The target is the ribosomal protein eL8/eL30/eS12/Gadd45 domain-containing protein from Bacillales.

Target sequence: MSNDGKLLSLLGLCQRAGQLITGEELVLAAIRKQELSMVILAGDASSNTEKKIKDKCGYYKIPVYQTSDRFALGQAIGKETRVAIGIRSEGFAKKIAALLSQ

Starting binder: NLSEEELEREAKEFLKETGEEIVNFFKENGLSEEFVNKFKSKVRKALKEPGLTKKKVRKFLAKALLDFLDAMQ

Computed backbone of the complex, before any changes:
């Protein structure tokens, strides 16, 4: 399984385990409340969405990783499309970051 | 309104379905048959606990996934 495939599969399992916050507005709210350890941003996010998420994450010191696309991310977590995925748990975020750095 | 029995039944089905997906994920990532069987045994034990809820299942699954990620190192 490719590293991209491993990431997507793990995100799906994390979603079932209640470890993700998904959807642009919910992710933005969670960033403001400092409830997230990491944000994954789709590689095809619009310029406006990318700027909003990156600016907010920068302010709150939350790492952002941009990868994949909205359809692949959405399908991985049982949705049609998703541009932004927030990860609550520091433990999951650390492991996901390790996959992303490979 | 779902009864307490219906909520427990839904929690068990959720655990069974997600447990099978996790087993497949573990196998695809090269974890030993012994590790996979330990996980399966924990799932079977959890399914026998009275008063199972989806909240308890999600907590169990989160711990199992974190343990898996540690085992990959």
């Amino acid at each position: 399984m490719s590293n991209d495939g491993k990431l997507l599969s793990l995100l799906g399992l994390c979603q079932r385990a209640g470890q993700l916050i998904t959807g642009e507005e919910l992710v933005l709210a969670a960033i403001r409340k400092q409830e997230l350890s990491m944000v994954i941003l789709a590689g095809d996010a619009s310029s406006n969405t990318e700027k909003k998420i990156k600016d907010k994450c920068g302010y709150y010191k939350i790492p952002v990783y941009q990868t994949s696309d909205r359809f692949a991310l959405g399908q991985a977590i049982g949705k049609e499309t998703r541009v932004a995925i927030g990860i609550r748990s520091e433990g999951f975020a650390k492991k996901i970051a390790a996959l992303l750095s490979q | 309104n779902l009864s307490e029995e219906e909520l427990e039944r839904e929690a068990k089905e959720f655990l069974k379905e997600t447990g099978e997906e996790i087993v497949n994920f573990f196998k695809e990532n090269g974890l030993s048959e012994e590790f996979v069987n330990k996980f399966k045994s924990k799932v079977r034990k959890a399914l026998k606990e009275p008063g199972l809820t989806k909240k308890k299942v999600r907590k169990f699954l989160a711990k199992a996934l974190l343990d898996f990620l540690d085992a990959m190192q």

Nothing here is measured in the lab: the structures are predictions, and each effect is called from a computed score for the interface.

The first mutant carries F14W, and its predicted affinity is far lower than that of the starting design. Phe14, in the binder's helix 1, rests against the target's Arg16, and tryptophan keeps the same partner. The larger ring may fit less comfortably, but the contacts do not explain the loss.

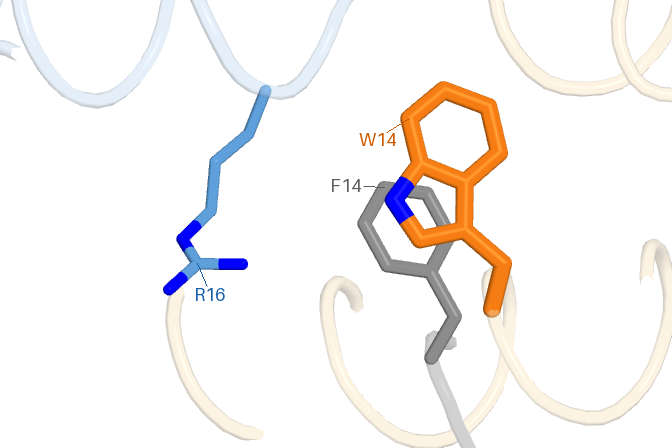
F14W beside target Arg16, with the old side chain in gray, the new one in orange and the target residue in blue. Throughout, dashed lines are the polar contacts of just the one model drawn; the description keeps to bonds found in a majority of the models.

Combining I22Y, L65M and L66T gives a large predicted loss. In helix 1, Tyr22 keeps the isoleucine's contact with target Leu13 and adds a hydrogen bond to its backbone. In helix 3, Met65 holds target Phe92 but gives up Leu13, while Thr66 loses the leucine's contacts with target Gly91 and Phe92. The salt bridge from binder Asp70 to target Lys95 also goes. The new hydrogen bond seems poor compensation for the lost packing.

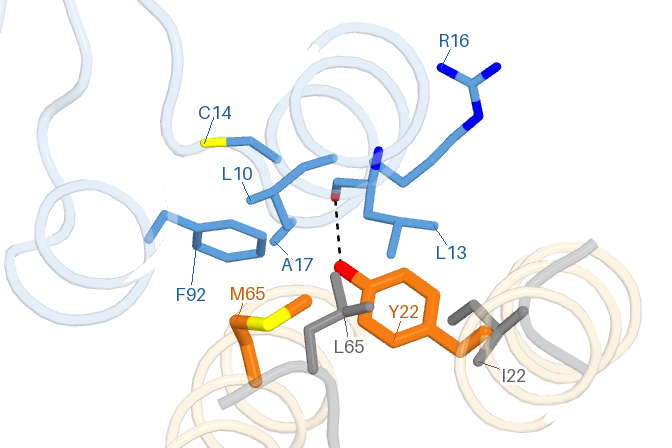
L65M and I22Y among target Leu10, Leu13, Arg16, Ala17 and Phe92.

With A62D alone, predicted binding is sharply reduced. Ala62 in helix 3 sits against target Gln19 and Phe92; the aspartate keeps Gln19, leaves Phe92 and hydrogen-bonds to target Ser89. Binder Arg58 picks up the target's Gly18–Gln19 loop but comes near the like charge of target Arg88. Meanwhile binder Phe14, Thr18 and Glu21 all release target Arg16, salt bridge included, which probably outweighs the gains.

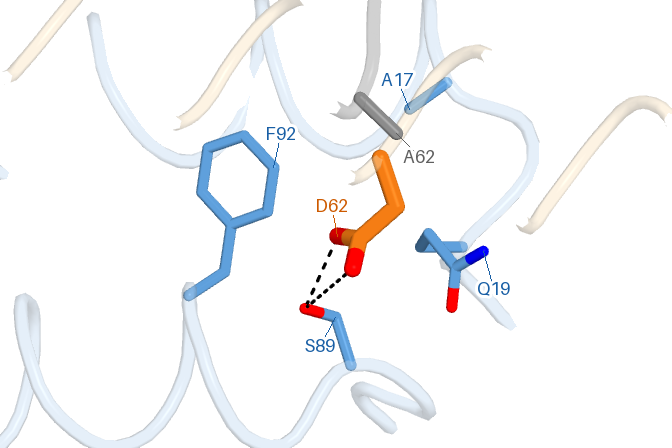
A62D with target Ala17, Gln19, Ser89 and Phe92.

The next mutant joins A62D to L65M and L69M, and it is superior to the starting design by the score. The binder shifts, and Asp62 now hydrogen-bonds to target Ser89 and to the backbone of Glu90 and Gly91. These lie at the start of a target helix, where free amide groups suit a carboxylate. Met65 lies on target Gly91 and Phe92 instead of Leu13 and Phe92, and Met69 trades target Leu10 and Phe92 for Lys94 while keeping Lys95. The salt bridge from binder Glu21 to target Arg16 survives.

The flexible methionines may permit a pose that seats the aspartate well, although their separate contributions are unknown. This mutant becomes the incumbent.

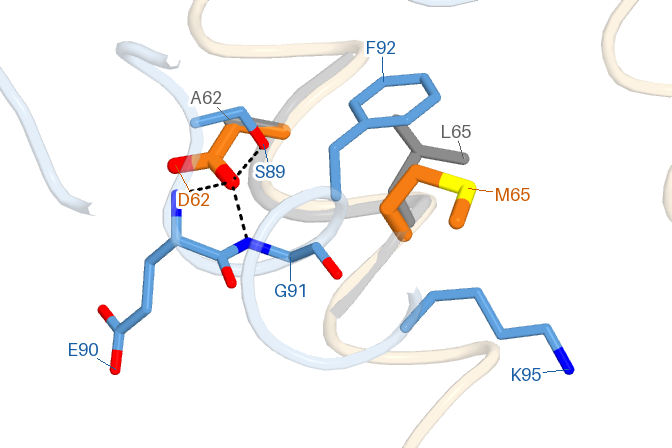
A62D and L65M near target Ser89, Glu90, Gly91 and Phe92, with the old binder laid onto the new pose.

Changing the same positions to D62R, M65N and M69Y leaves predicted affinity far below the incumbent's. The binder cannot be placed reliably, so there are no new contacts to read. Arginine cannot accept the aspartate's hydrogen bonds, and asparagine would put a polar group against target Phe92, but the blame cannot be divided among the three.

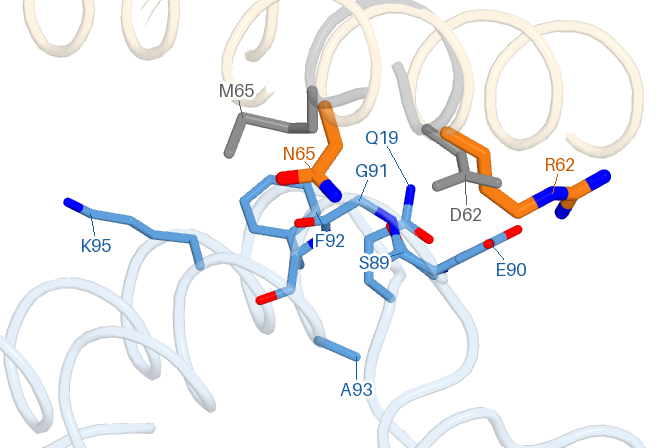
D62R and M65N overlaid on the earlier pose, near target Ser89, Glu90, Gly91 and Phe92.

Predicted binding is essentially unchanged by E21K, N29L and L66I. Lys21 still touches target Arg16, but without the glutamate's salt bridge or its contact with target Leu13. Leu29 loses the asparagine's glancing touch on target Lys95, and Ile66 leaves target Glu90, Gly91 and Lys94. The pose shifts, bringing binder Thr18 onto target Ala17 and binder Ile22 onto Arg16 and Ala17, which may offset the losses. The incumbent stays.

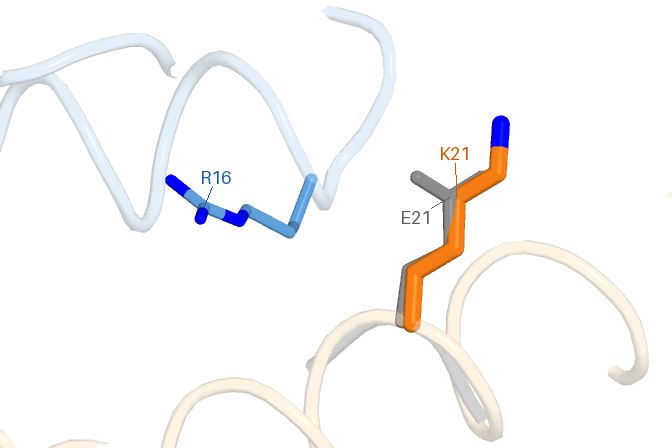
E21K beside target Arg16, with the old binder laid onto the new pose.

I22V brings a large predicted loss. Ile22 in helix 1 meets target Leu13, and with valine the complex has no dependable pose. Valine is only one carbon smaller, so this hydrophobic contact appears to need the isoleucine's reach.

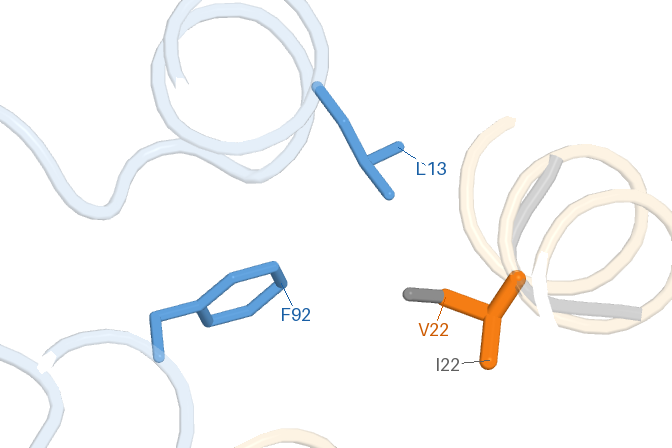
I22V overlaid on the earlier pose, next to target Leu13 and Phe92.

The mutant with R58N, D62E and M69T is far inferior by the score, and its placement is again uncertain. In the incumbent, Arg58 lies against target Gly18 and makes a backbone hydrogen bond with Gln19, Asp62 holds the start of the target helix, and Met69 covers target Lys94 and Lys95. Shortening the outer two side chains while lengthening the middle one could disturb this whole stretch of helix 3.

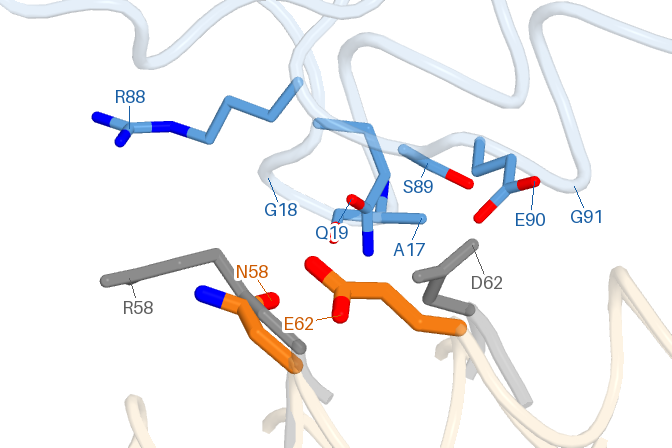
D62E and R58N overlaid on the earlier pose, with target Gly18, Gln19, Arg88 and Ser89.

With M72Q, predicted affinity is higher. Met72, near the end of helix 3, has no consistent partner on the target, whereas Gln72 hydrogen-bonds to target Lys95. Glutamine has a similar length but offers an amide oxygen that suits the lysine's ammonium group, apparently adding a contact without disturbing the others. The mutation is carried forward.

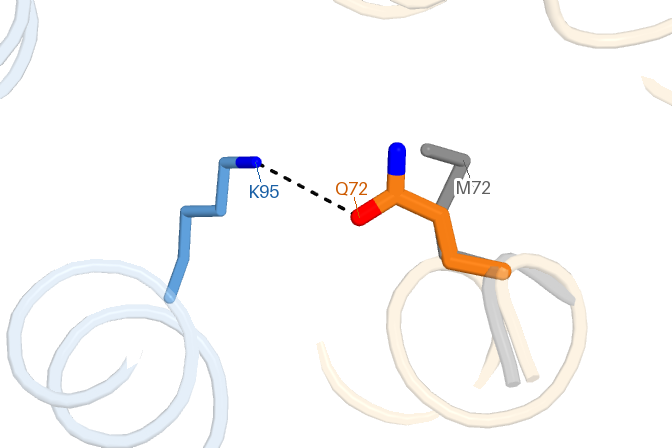
M72Q beside target Lys95.

Together, F14N, T18E and L66M greatly reduce predicted binding, and no reliable pose emerges. In the incumbent, Phe14 covers target Ala17, Thr18 grazes target Arg16 and Ala17, and Leu66 lies along target Glu90, Gly91 and Lys94. Surrounding the alanine's methyl group with an amide and a charge is a plausible cause, though none of these mutations is tested alone.

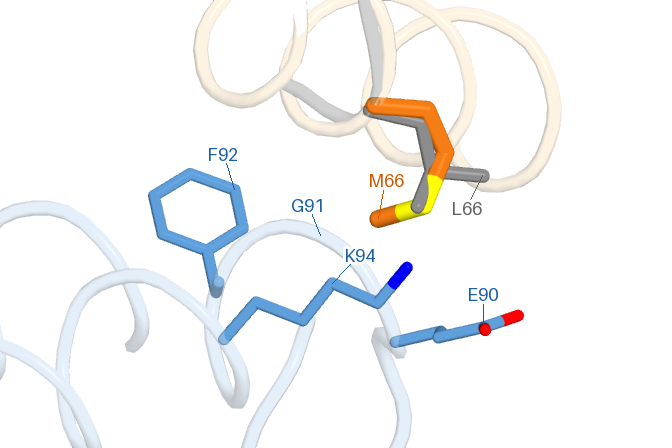
L66M overlaid on the earlier pose, near target Glu90, Gly91, Phe92 and Lys94.

F25W is much inferior to the incumbent by the score. Phe25 in helix 1 fits among target Leu10, Leu13 and Lys95, and tryptophan touches the same residues. Binder Glu21 loses target Leu13 while binder Thr18 gains target Ala17. The indole may nudge the helix, but such small changes hardly account for the size of the drop.

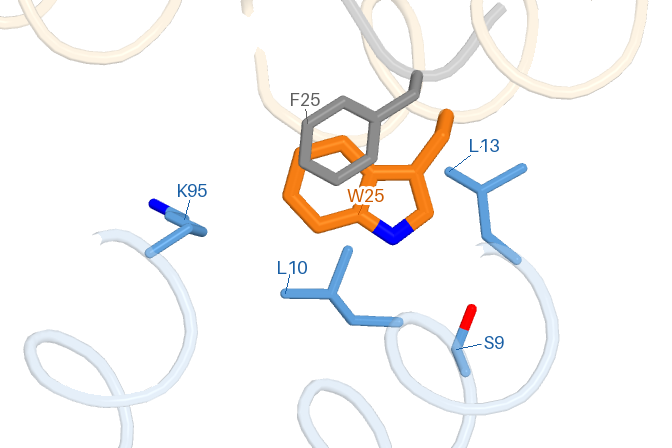
F25W among target Ser9, Leu10, Leu13 and Lys95.

A large predicted loss follows from K56Q, D62A and M69L. Position 56 makes no lasting contact with either side chain. The other two mutations restore starting residues: Ala62 returns to target Gln19 and Phe92, and Leu69 exchanges target Lys94 for Phe92. The pose shifts, with binder Phe14 and Thr18 back on target Arg16. Losing the aspartate's hydrogen bonds is a likely cost, although it is not isolated here.

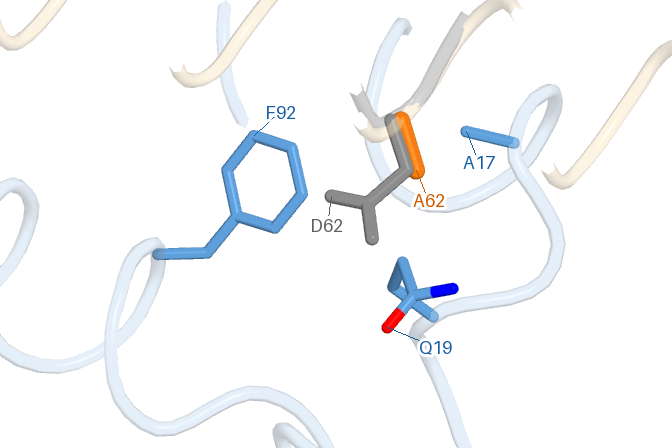
D62A with target Ala17, Gln19 and Phe92, the old binder laid onto the new pose.

T18V, L61F and L66I produce a predicted gain. Where Thr18 only brushes target Arg16 and Ala17, Val18 settles against both, with a methyl in place of the hydroxyl. Phe61 in helix 3 keeps the leucine's contact with target Ala17, and Ile66 retains only target Glu90. A better nonpolar enclosure of Ala17 is a reasonable reading, but no single mutation can take the credit. All three enter the incumbent.

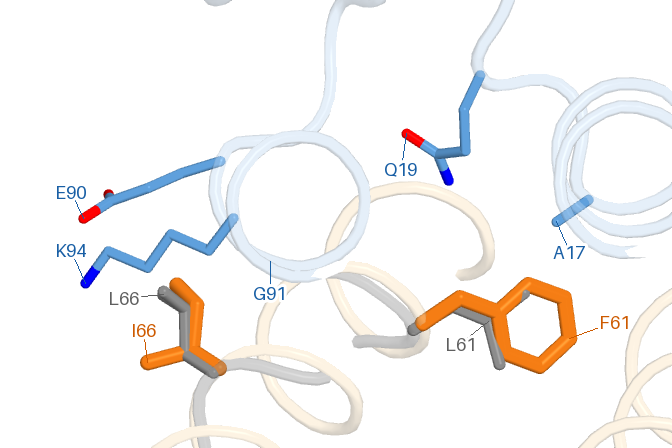
L66I and L61F with target Ala17, Gln19, Glu90, Gly91 and Lys94.

For F68W, predicted affinity is much lower. Both rings lean on target Lys95 from helix 3, but with tryptophan present, binder Phe25 loses its own contact with that lysine. The bigger ring may upset the way the two helices share the lysine's aliphatic stem.

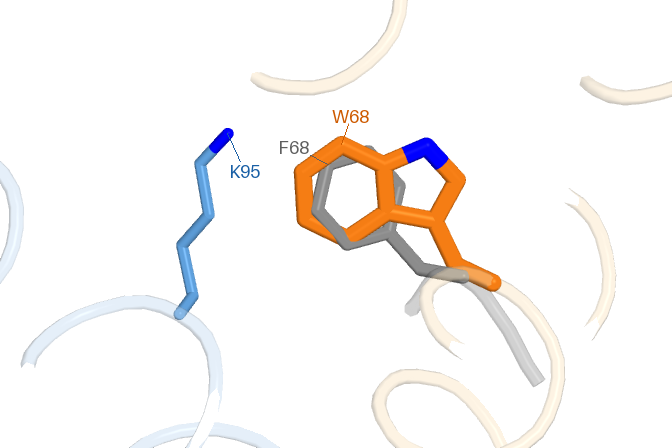
F68W beside target Lys95.

V18F strongly reduces predicted binding. Val18 fits against target Arg16 and Ala17, while the phenylalanine mutant finds no convincing position on the target. Since threonine and valine are both accommodated, the space is probably too tight for a ring.

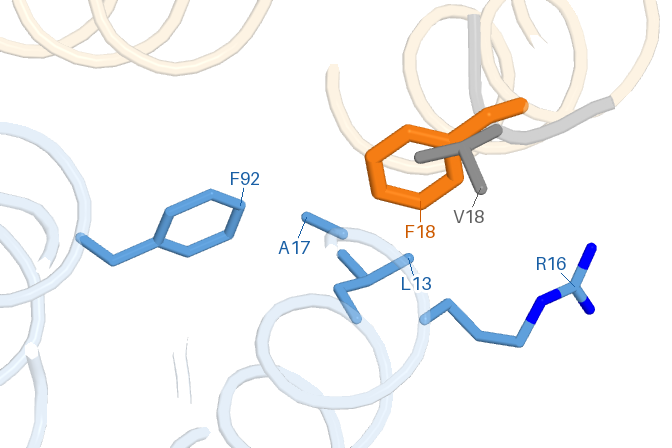
V18F with target Leu13, Arg16, Ala17 and Phe92.

N29Q comes out about level with the incumbent by the score. Asn29 in helix 1 only just reaches target Lys95, and the longer glutamine forms a hydrogen bond to it. That lysine already has a partner in binder Gln72, so another may add little. The mutation is not kept.

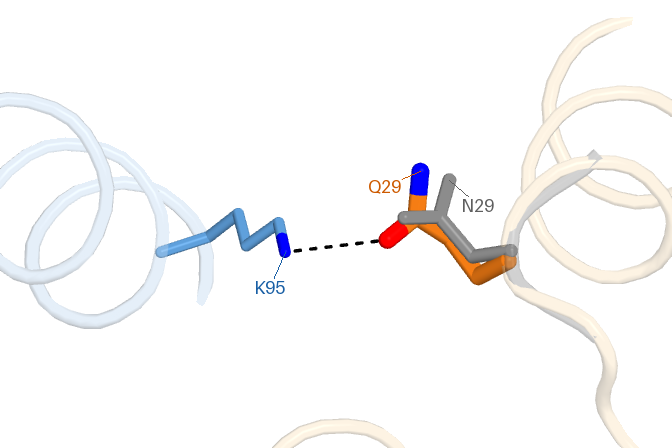
N29Q beside target Lys95.

D62E on its own causes a large predicted loss, with no trustworthy pose. The charge is the same, but the side chain is one methylene longer. This suggests that the hydrogen bonds from Asp62 to target Ser89 and the Glu90–Gly91 backbone depend on exact placement of the carboxylate.

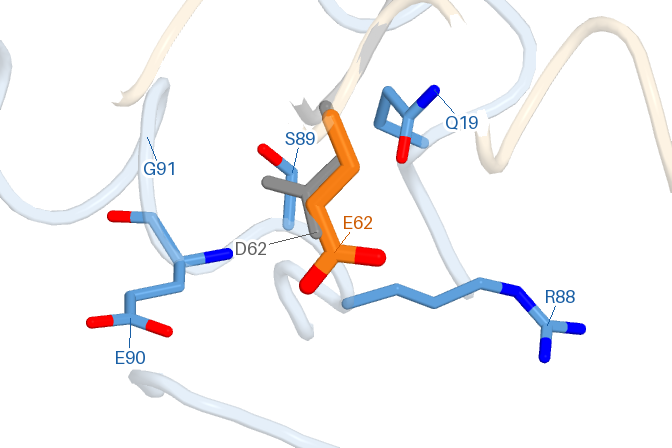
D62E overlaid on the earlier pose, near target Arg88, Ser89, Glu90 and Gly91.

The best design overall carries T18V, L61F, A62D, L65M, L66I, L69M and M72Q. Its interface is modelled with confidence, and its predicted affinity is far higher than that of the starting binder.

Final binder: NLSEEELEREAKEFLKEVGEEIVNFFKENGLSEEFVNKFKSKVRKALKEPGLTKKKVRKFFDKAMIDFMDAQQ

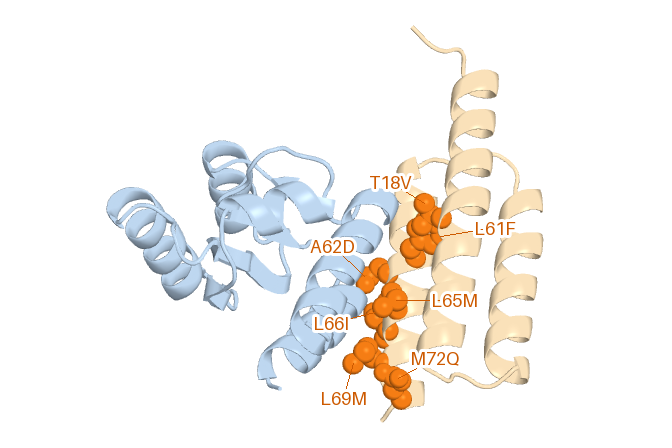
The final complex, with the target in pale blue, the binder in pale orange and the side chains that differ from the start as orange spheres.

Against this target, the predictions favor a closely fitted hydrophobic face over Leu10, Leu13, Arg16 and Ala17. The binder supplies it with Phe14, a small nonpolar Val18, Ile22 and Phe25 from helix 1, joined by Phe61 from helix 3. Binder Glu21 adds a salt bridge to target Arg16, though one shifted mutant does about as well without it.

Along helix 3, they favor aspartate at binder position 62, hydrogen-bonded to target Ser89 and the Glu90–Gly91 backbone, in company with flexible methionines at 65 and 69 that cover target Gly91, Phe92, Lys94 and Lys95. Binder Arg58 and Ile66 touch the edges of this site. Target Lys95 is best served by packing from binder Phe25, Phe68 and Met69, plus a hydrogen bond from Gln72.

The predictions disfavor tryptophan at binder positions 14, 25 and 68, a bulky ring at 18, a shorter side chain at 22, glutamate at 62, and Asp62 introduced without the accompanying methionines. A new hydrogen bond appears worthwhile only when the packing around it holds up.